The target was a helix-turn-helix transcriptional regulator from Lactobacillales, possibly a single domain of it: MNKYRVAELRKKRGWTQEVLAEKANITVRTIQRIENGTDVSLDTLASISNALLVPVSELFERIDEEAKEVEIMDMSKTAYSTEI

The starting binder was an antibody Fv: VH: EVQLQESGPSLVKPSQTLSLTCSVTGDSVSSLLWSWIRKFPGNKLEYMGYILDERSIFYHPSLKSRISITRDTSKNQYYLQLNSVTTEDTATYYCARGLLDYWGQGTSVTVSS VL: DIVLTQSPATLSVTPGDSVSLSCRASQSIVNLLHWYQQKSHESPRLLIKYATQSVSGIPSRFSGSGSGTDFTLSINSVETEDFGMYFCQQSLTKSMTFGGGTKLEIK

Structure prediction before any mutation:
Amino acid sequence: MNKYRVAELRKKRGWTQEVLAEKANITVRTIQRIENGTDVSLDTLASISNALLVPVSELFERIDEEAKEVEIMDMSKTAYSTEI
Amino acid sequence: EVQLQESGPSLVKPSQTLSLTCSVTGDSVSSLLWSWIRKFPGNKLEYMGYILDERSIFYHPSLKSRISITRDTSKNQYYLQLNSVTTEDTATYYCARGLLDYWGQGTSVTVSS
Amino acid sequence: DIVLTQSPATLSVTPGDSVSLSCRASQSIVNLLHWYQQKSHESPRLLIKYATQSVSGIPSRFSGSGSGTDFTLSINSVETEDFGMYFCQQSLTKSMTFGGGTKLEIK
């Protein structure tokens, strides 16, 4: 089971990986890696959520919705703390 | 051009169910995310929830026991039901597309005896 | 929930002034912050998306800046049609939230 549901959401819109990459302003290779389950930064997830017009938490496969919300909140806190 | 229009009662009695319809033209309710938002007296906005599809529906936790969002793709409409209303549910209700780039004009709902 | 704190609550200005409206998030929301204008008896209108991106049909005097937790909406040379409420909203989480709003009013 893939960690992300990006392929599902992209296909519902009838988009190729190239179309999603263009709309998210990221590379097709990055889309391919995400759809194969490779972990990516919160910034990359934000770019994809912008293109798909869904909250970042909808990009995650529905294994434990509360745990995914907490993970996203923790990623946000860690990224902010590191950059400061 | 995408247009959204709310419809439903303007007055609802306490303990009853508020039912609103959002009619959409210029886009399909089967694509993208479709939201309900309300504005209370005093200009406070509350995001109530959304439907993405029948397996991806979000309800704000404070409303989760009372709220239902559904859609009818054949009519290109989506719906809000809010059960057991009180005067605290008096607000202007909006439907909106996606991450809120298109809004309906709003419908004022008063909950009163 | 992620709390968005808008300041000031009210901003009184003369047409022609340039102003800045603040929105601060209780934790980083990356660039997933959007600005809306709501005039009396109208629905909200999207002004700026994803912190800094312009929206088609919105006057160029509106611009957005910031990332992470601190965001600003700037209005260069306020016009009389700009008076009303301004809200920020985050889209990082499913439990999307709005700020409390800033009222822009004529001095």
């Amino acid at each position: 089971m893939n960690k992300y549901r990006v392929a599902e959401l992209r296909k519902k819109r009838g988009w190729t990986q190239e179309v999603l990459a263009e709309k998210a302003n990221i590379t097709v290779r990055t889309i391919q890696r995400i759809e194969n389950g490779t972990d990516v930064s919160l910034d990359t997830l934000a770019s994809i959520s912008n293109a798909l017009l869904v909250p970042v938490s909808e990009l995650f496969e529905r294994i434990d919705e509360e745990a995914k919300e907490v993970e996203i909140m923790d990623m946000s806190k860690t990224a902010y703390s590191t950059e400061i | 051009e995408v247009q959204l229009q709310e419809s439903g009662p303007s007055l609802v009695k306490p303990s009853q169910t508020l039912s609103l319809t959002c009619s959409v033209t210029g886009d399909s309710v089967s694509s993208l995310l479709w939201s309900w938002i309300r504005k209370f007296p005093g200009n406070k906005l509350e995001y109530m929830g959304y439907i993405l599809d029948e397996r991806s529906i979000f309800y704000h936790p404070s409303l989760k026991s009372r709220i239902s969002i559904t859609r009818d793709t054949s009519k290109n409409q989506y719906y809000l039901q809010l059960n057991s209303v009180t005067t605290e549910d008096t607000a202007t209700y909006y439907c909106a597309r996606g991450l809120l780039d298109y809004w309906g004009q709003g419908t004022s709902v008063t909950v009163s005896s | 929930d992620i709390v968005l704190t808008q300041s000031p609550a009210t901003l009184s200005v003369t047409p022609g002034d340039s102003v800045s409206l603040s929105c601060r998030a209780s934790q980083s929301i990356v660039n997933l912050l959007h600005w809306y204008q709501q005039k009396s008896h109208e629905s909200p209108r999207l002004l700026i998306k994803y912190a800094t991106q312009s929206v088609s049909g919105i006057p160029s005097r509106f611009s957005g800046s910031g990332s992470g937790t601190d965001f600003t909406l700037s209005i260069n040379s306020v016009e009389t049609e700009d008076f009303g409420m301004y809200f920020c909203q985050q889209s990082l989480t499913k439990s999307m939230t709005f700020g409390g709003g800033t009222k822009l009013e004529i001095k």

The site included helical target residues around Leu9–Arg13, Leu42–Asn50, Val56–Glu58 and Glu65–Ser76, along with Arg5 and the hydrophobic Leu53–Pro55 loop. Numbering is sequential along each chain. Binder residues are marked heavy or light, and all others belong to the target. Every structure and every verdict on binding here came from computation, not measurement.

## Trial 1: light 32 and 92

Light Leu32Ala with light Leu92Phe was predicted to be strongly deleterious. In the starting design, light Leu32 in CDR-L1 lay against Ala46. Light Leu92 in CDR-L3 touched Val56 and Ile72 and formed a backbone-to-backbone hydrogen bond with Val56. The variant could not be docked with confidence. Alanine may have left a gap, or phenylalanine may have crowded its neighbours.

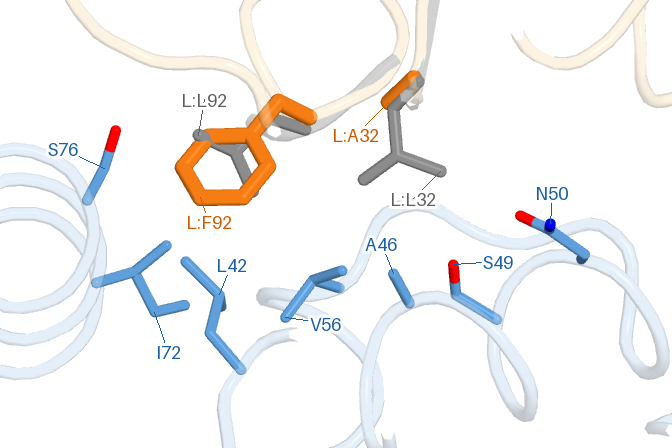
Light Leu32Ala and Leu92Phe, laid onto the earlier pose near Ala46, Val56 and Ile72, with old side chains gray, new ones orange and target residues blue. Dashes in these pictures mark polar contacts in a single prediction; the description keeps to bonds found in a majority of the models.

## Trial 2: heavy 50 and 55

The predicted effect of heavy Tyr50Lys with heavy Arg55Val, both in CDR-H2, was strongly negative. Heavy Tyr50 had rested against Glu58 and hydrogen-bonded to it, while heavy Arg55 had a salt bridge to Glu8 but sat near the like-charged Arg62. No reliable complex emerged. Lysine could in principle pair with Glu58, but offers no flat ring for packing.

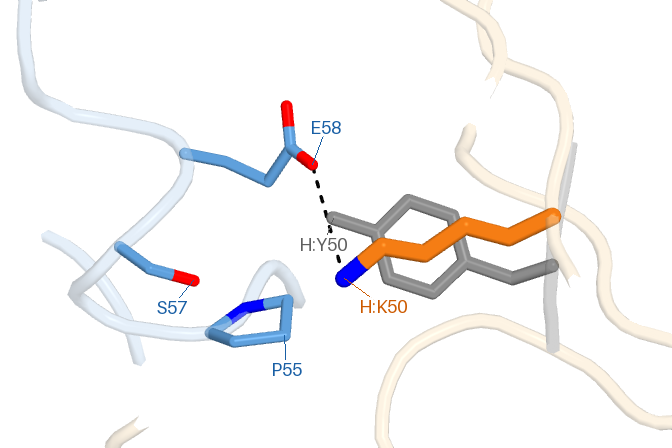
Heavy Tyr50Lys beside Pro55, Ser57 and Glu58.

## Trial 3: light 91

Light Ser91Tyr was predicted to be beneficial. The CDR-L3 serine had only grazed Pro55 and Val56, whereas tyrosine reached Asn50, packing against it and forming a hydrogen bond. Heavy Leu99 also gained contact with Pro55. A long ring with a polar tip appeared to suit the gap. This became the best design so far.

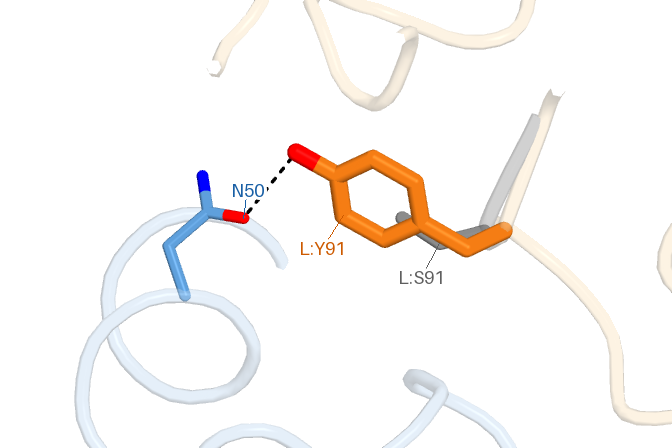
Light Ser91Tyr beside Asn50.

## Trial 4: light 32 and 92

Combining light Leu32Tyr with light Leu92Phe was predicted to be highly deleterious. The leucines had covered Ala46, Val56 and Ile72, and with rings in their place the binder had no dependable position. Crowding was plausible, although light Leu92Phe was shared with trial 1 and could alone have accounted for both results.

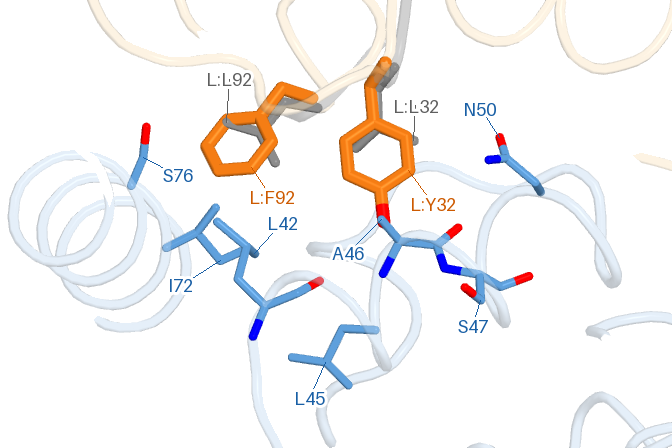
Light Leu32Tyr and Leu92Phe, laid onto the earlier pose near Leu42, Ala46 and Ile72.

## Trial 5: heavy 50 and light 91

Heavy Tyr50Ile with light Tyr91Ile had a large negative predicted effect. The tyrosines had packed against and hydrogen-bonded to Glu58 and Asn50, respectively. Isoleucine is shorter and has no hydroxyl, so probably could replace neither. The variant's placement was too uncertain to show new contacts.

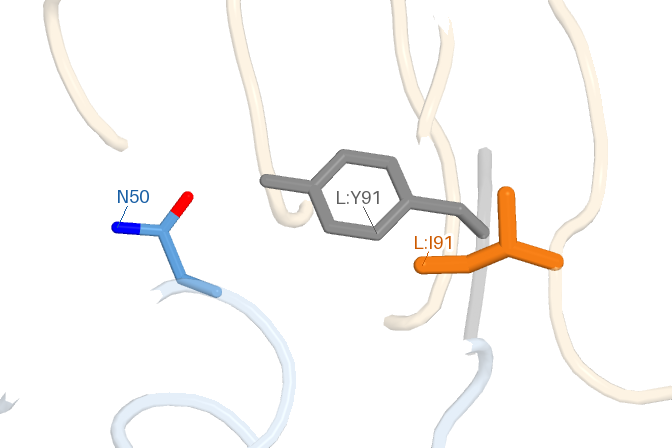
Light Tyr91Ile beside Asn50.

## Trial 6: heavy 33 and light 27

Heavy Leu33Phe with light Gln27Ile was predicted to be deleterious. In CDR-H1, phenylalanine touched Val54 and Pro55 just as leucine had. In CDR-L1, isoleucine kept the contact with Met73 and added Ser76 and Lys77. However, heavy Asp53 lost a salt bridge to Arg5, and heavy Leu99 left Pro55. The larger ring may have displaced its neighbours, though neither mutation was tested alone.

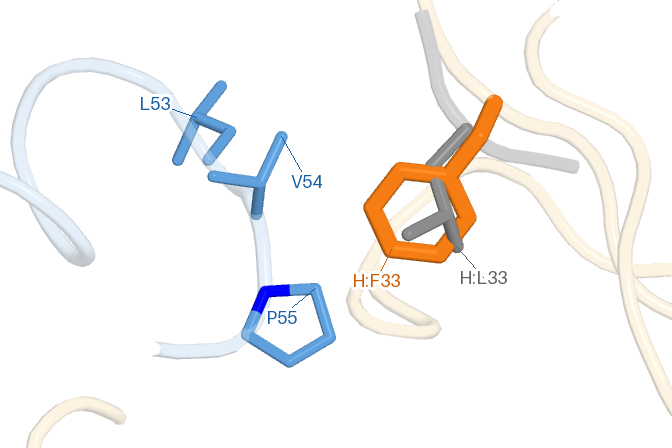
Heavy Leu33Phe beside Leu53, Val54 and Pro55.

## Trial 7: heavy 32 and light 92

For heavy Leu32Ile with light Leu92Arg, the predicted effect was sharply negative, and no trustworthy complex was obtained. Heavy Leu32 in CDR-H1 had only brushed Arg13, Leu52 and Leu53, so its conservative replacement seemed the lesser suspect. Arginine at light 92 would have put a charge between the nonpolar Val56 and Ile72.

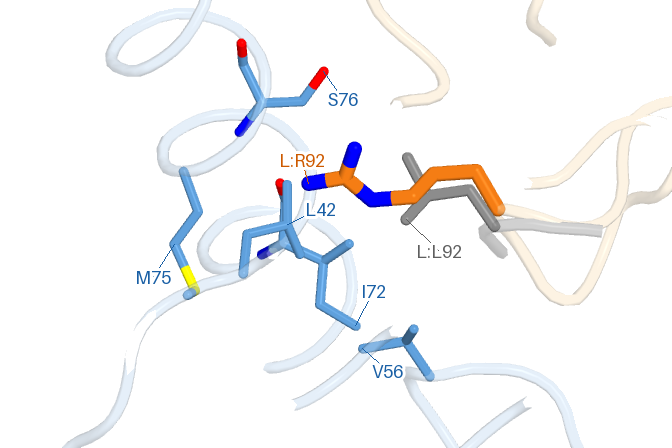
Light Leu92Arg, laid onto the earlier pose near Leu42, Val56 and Ile72.

## Trial 8: light 94

Light Lys94Asp was predicted to be neutral. The CDR-L3 lysine had lain against Ser57 and Glu58 and formed salt bridges with Glu58 and Glu65, though close to Lys68. Aspartate hydrogen-bonded to Ser57 and, through its backbone, to Glu69, but faced the negative charges of Glu65 and Glu69.

Elsewhere, heavy Ser56 gained a hydrogen bond to Glu58 and heavy Tyr50 reached Pro55, while light Leu92 lost Val56 and light Met96 lost Pro55. Gains and losses apparently balanced, suggesting that the salt bridges were dispensable. The trial 3 design was kept.

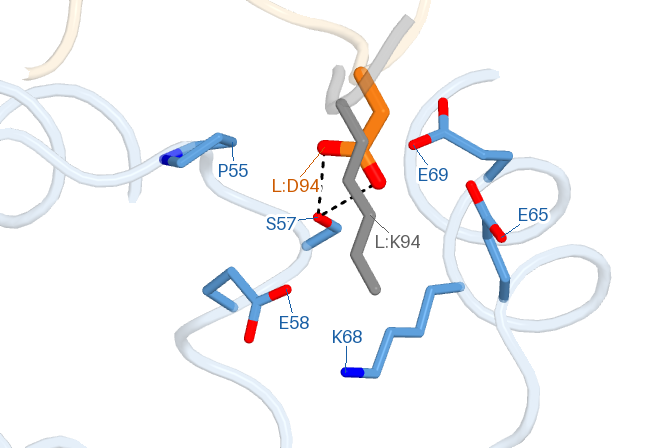
Light Lys94Asp among Ser57, Glu58, Glu65, Lys68 and Glu69.

## Trial 9: light 91

The predicted effect of light Tyr91Asp was negative. Aspartate gave up the packing and hydrogen bond at Asn50 and only skimmed Pro55, much like the original serine. Light Leu92 also lost its hold on Val56. New hydrogen bonds from light Ser28 to Ser76 and light Asn31 to Asp43 did not compensate. Polarity without reach seemed insufficient here.

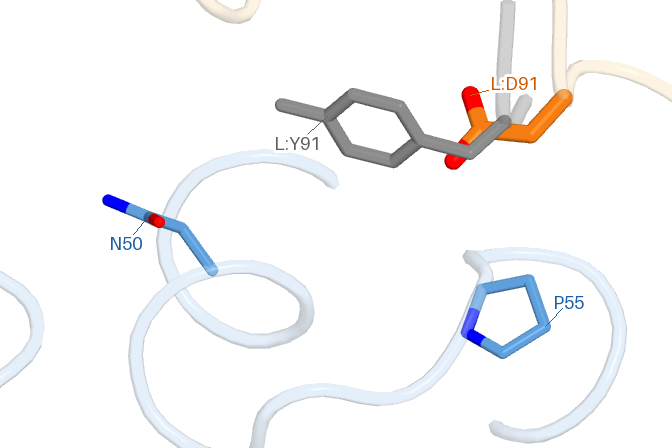
Light Tyr91Asp beside Asn50 and Pro55.

## Trial 10: heavy 32 and light 94

Heavy Leu32Asp with light Lys94Ser was predicted to be beneficial. The aspartate had no stable target contact, where leucine had been marginal. Serine gave up the lysine's salt bridges and made a backbone hydrogen bond to Ser57. Heavy Tyr50 gained Pro55 and light Val30 gained Asp43, although heavy Asp53 lost Arg5 and heavy Leu99 lost Pro55.

A small, uncharged residue may have fitted the mixed charges around light 94, but the contacts did not clearly explain the gain. Both mutations were carried forward.

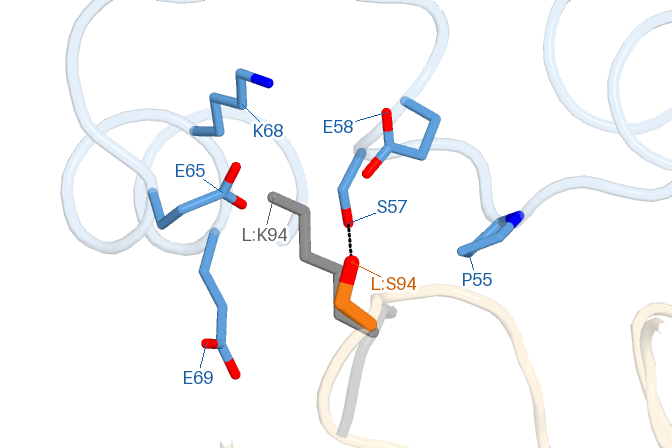
Light Lys94Ser among Ser57, Glu58, Glu65 and Lys68.

## Trial 11: light 30 and 94

Together, light Val30Ile and light Ser94Ala were predicted to be deleterious. The CDR-L1 valine had touched Leu42, Asp43 and Ala46, but the larger isoleucine reached only Leu42. At light 94, the backbone hydrogen bond moved from Ser57 to Glu69. Hydrogen bonds from light Asn31 to Asn50 and light Leu92 to Val56 also disappeared. Either mutation could have shifted the light chain.

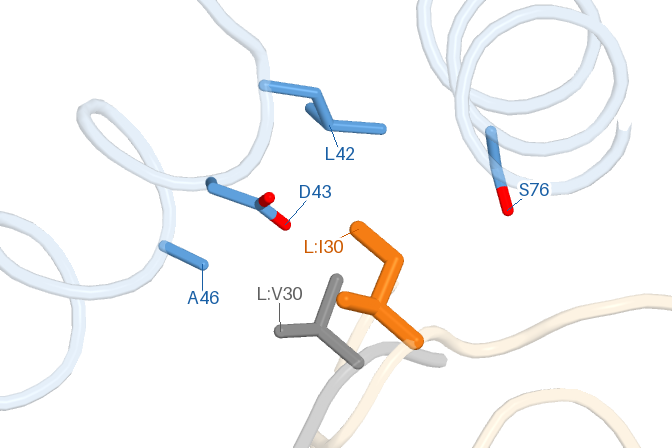
Light Val30Ile beside Leu42, Asp43 and Ala46.

## Trial 12: heavy 56 and light 32

Heavy Ser56Gln with light Leu32Tyr had a strongly negative predicted effect. The CDR-H2 serine had hydrogen-bonded to Arg5, and the leucine had covered Ala46. The variant found no convincing binding position. As in trial 4, tyrosine may have been too bulky against the helix, though again it was not the only change.

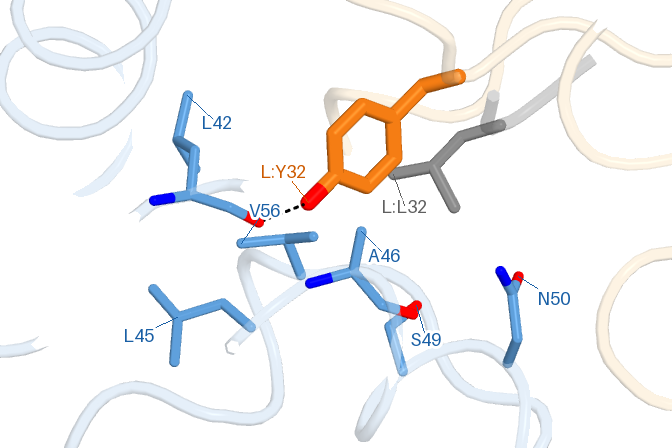
Light Leu32Tyr near Leu42, Ala46, Ser49 and Asn50.

## Trial 13: heavy 56 and light 93

Heavy Ser56Gly with light Thr93Val was predicted to be neutral. Glycine lost the hydrogen bond to Arg5, while valine, shaped much like threonine, kept the CDR-L3 contacts with Glu69 and Ile72. New salt bridges from heavy Asp53 to Arg5 and heavy Arg55 to Glu8 may have offset this loss and those at Asp43 and Asn50. Neither hydroxyl seemed essential, and the trial 10 design remained the best design so far.

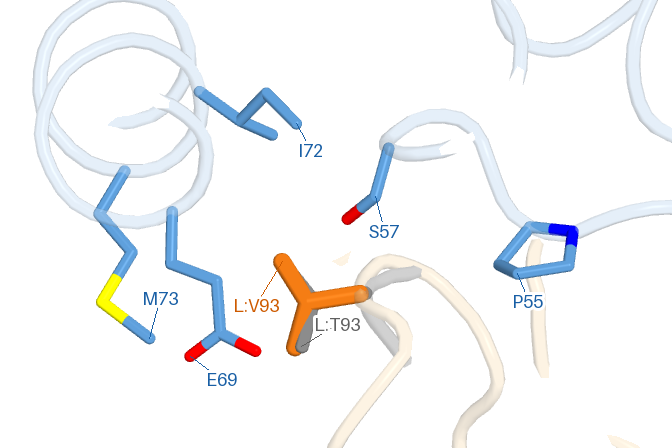
Light Thr93Val beside Glu69, Ile72 and Met73.

## Trial 14: heavy 53 and light 95

The predicted effect of heavy Asp53Phe with light Ser95Asn was positive. In CDR-H2, a salt bridge to Lys12 gave way to a ring lying against Leu9 and Lys12. In CDR-L3, asparagine lost the serine's hydrogen bond to Glu69, and heavy Leu33 also left Val54. Covering the leucine and the lysine's nonpolar stem may have outweighed these losses, although the mutations were not separated. Both were kept.

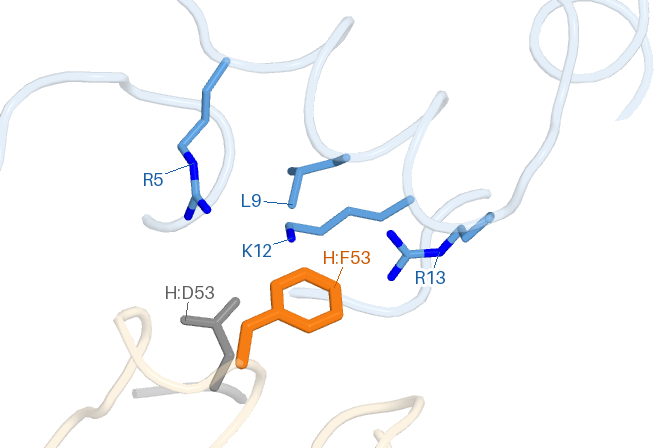
Heavy Asp53Phe near Arg5, Leu9, Lys12 and Arg13.

## Trial 15: light 27 and 50

Light Gln27Leu with light Tyr50Val was predicted to be beneficial. Light 27 still touched Met73, and light 50 in CDR-L2 still touched Asn50, so the contacts left the gain unexplained. Leucine is a natural partner for methionine, but the similar isoleucine had been part of the deleterious pair in trial 6. This variant became the best design so far.

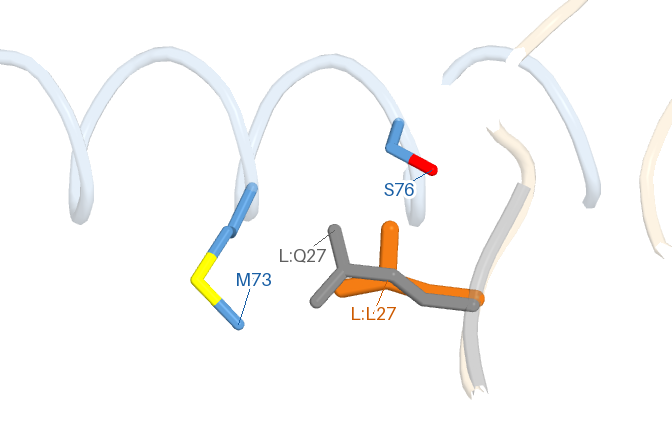
Light Gln27Leu beside Met73 and Ser76.

## Trial 16: heavy 52

Heavy Leu52His was predicted to be neutral. The CDR-H2 leucine had packed against Val54 and Glu58, whereas histidine hydrogen-bonded to Glu58. Heavy Asp32 gained a salt bridge to Arg13, and heavy Tyr50 lost Pro55. The trade of packing for polar contacts appeared even, and the mutation was not kept.

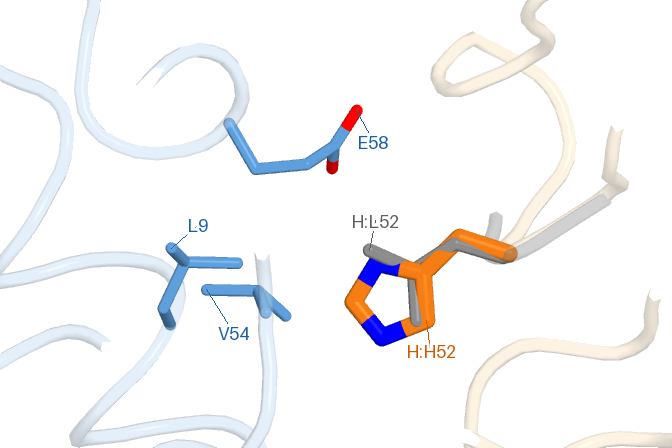
Heavy Leu52His near Leu9, Val54 and Glu58.

## The final design

The best design overall came from trial 15: VH: EVQLQESGPSLVKPSQTLSLTCSVTGDSVSSDLWSWIRKFPGNKLEYMGYILFERSIFYHPSLKSRISITRDTSKNQYYLQLNSVTTEDTATYYCARGLLDYWGQGTSVTVSS VL: DIVLTQSPATLSVTPGDSVSLSCRASLSIVNLLHWYQQKSHESPRLLIKVATQSVSGIPSRFSGSGSGTDFTLSINSVETEDFGMYFCQQYLTSNMTFGGGTKLEIK

It carried heavy Leu32Asp and Asp53Phe, and light Gln27Leu, Tyr50Val, Ser91Tyr, Lys94Ser and Ser95Asn. Its interface was modelled with confidence, and its predicted binding was far better than that of the starting design.

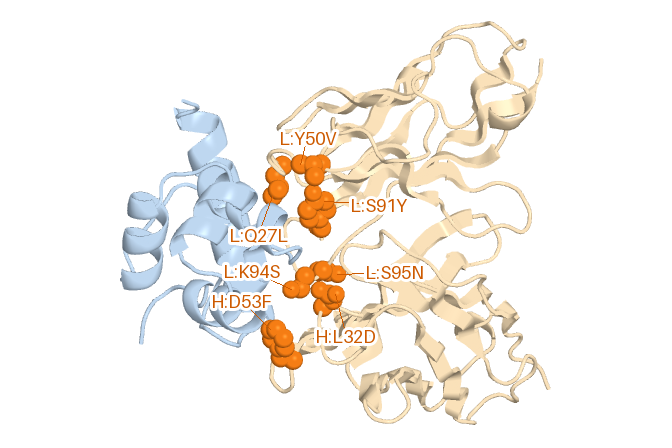
The whole final complex, with the target pale blue, the binder pale orange and side chains that differ from the start as orange spheres.

## What this target wants

The predictions favored a core of medium-sized aliphatic side chains: light Val30 against Leu42, Asp43 and Ala46, light Leu32 on Ala46, and light Leu92 against Val56 and Ile72. Heavy Leu99 and light Met96 covered the Leu53–Pro55 loop.

Tyrosines suited the polar residues beside this core, with heavy Tyr50 at Glu58 and light Tyr91 at Asn50. Light 91 gave the clearest evidence, since tyrosine beat both serine and aspartate in single mutations.

Toward the edges, the favored combinations had an aromatic heavy 53 over Leu9 and Lys12, leucine at light 27 against Met73, valine at light 50 and a small polar residue at light 94. Each arrived with another mutation, so its own contribution was uncertain. Salt bridges from heavy 53 and light 94 proved dispensable in the models.

The predictions argued most strongly against variants that resized light Leu32, put a ring or charge at light 92, or replaced heavy Tyr50, although all of these were paired changes. Shortening light Tyr91 was also disfavored, as were the pairs that enlarged light Val30 or heavy Leu33.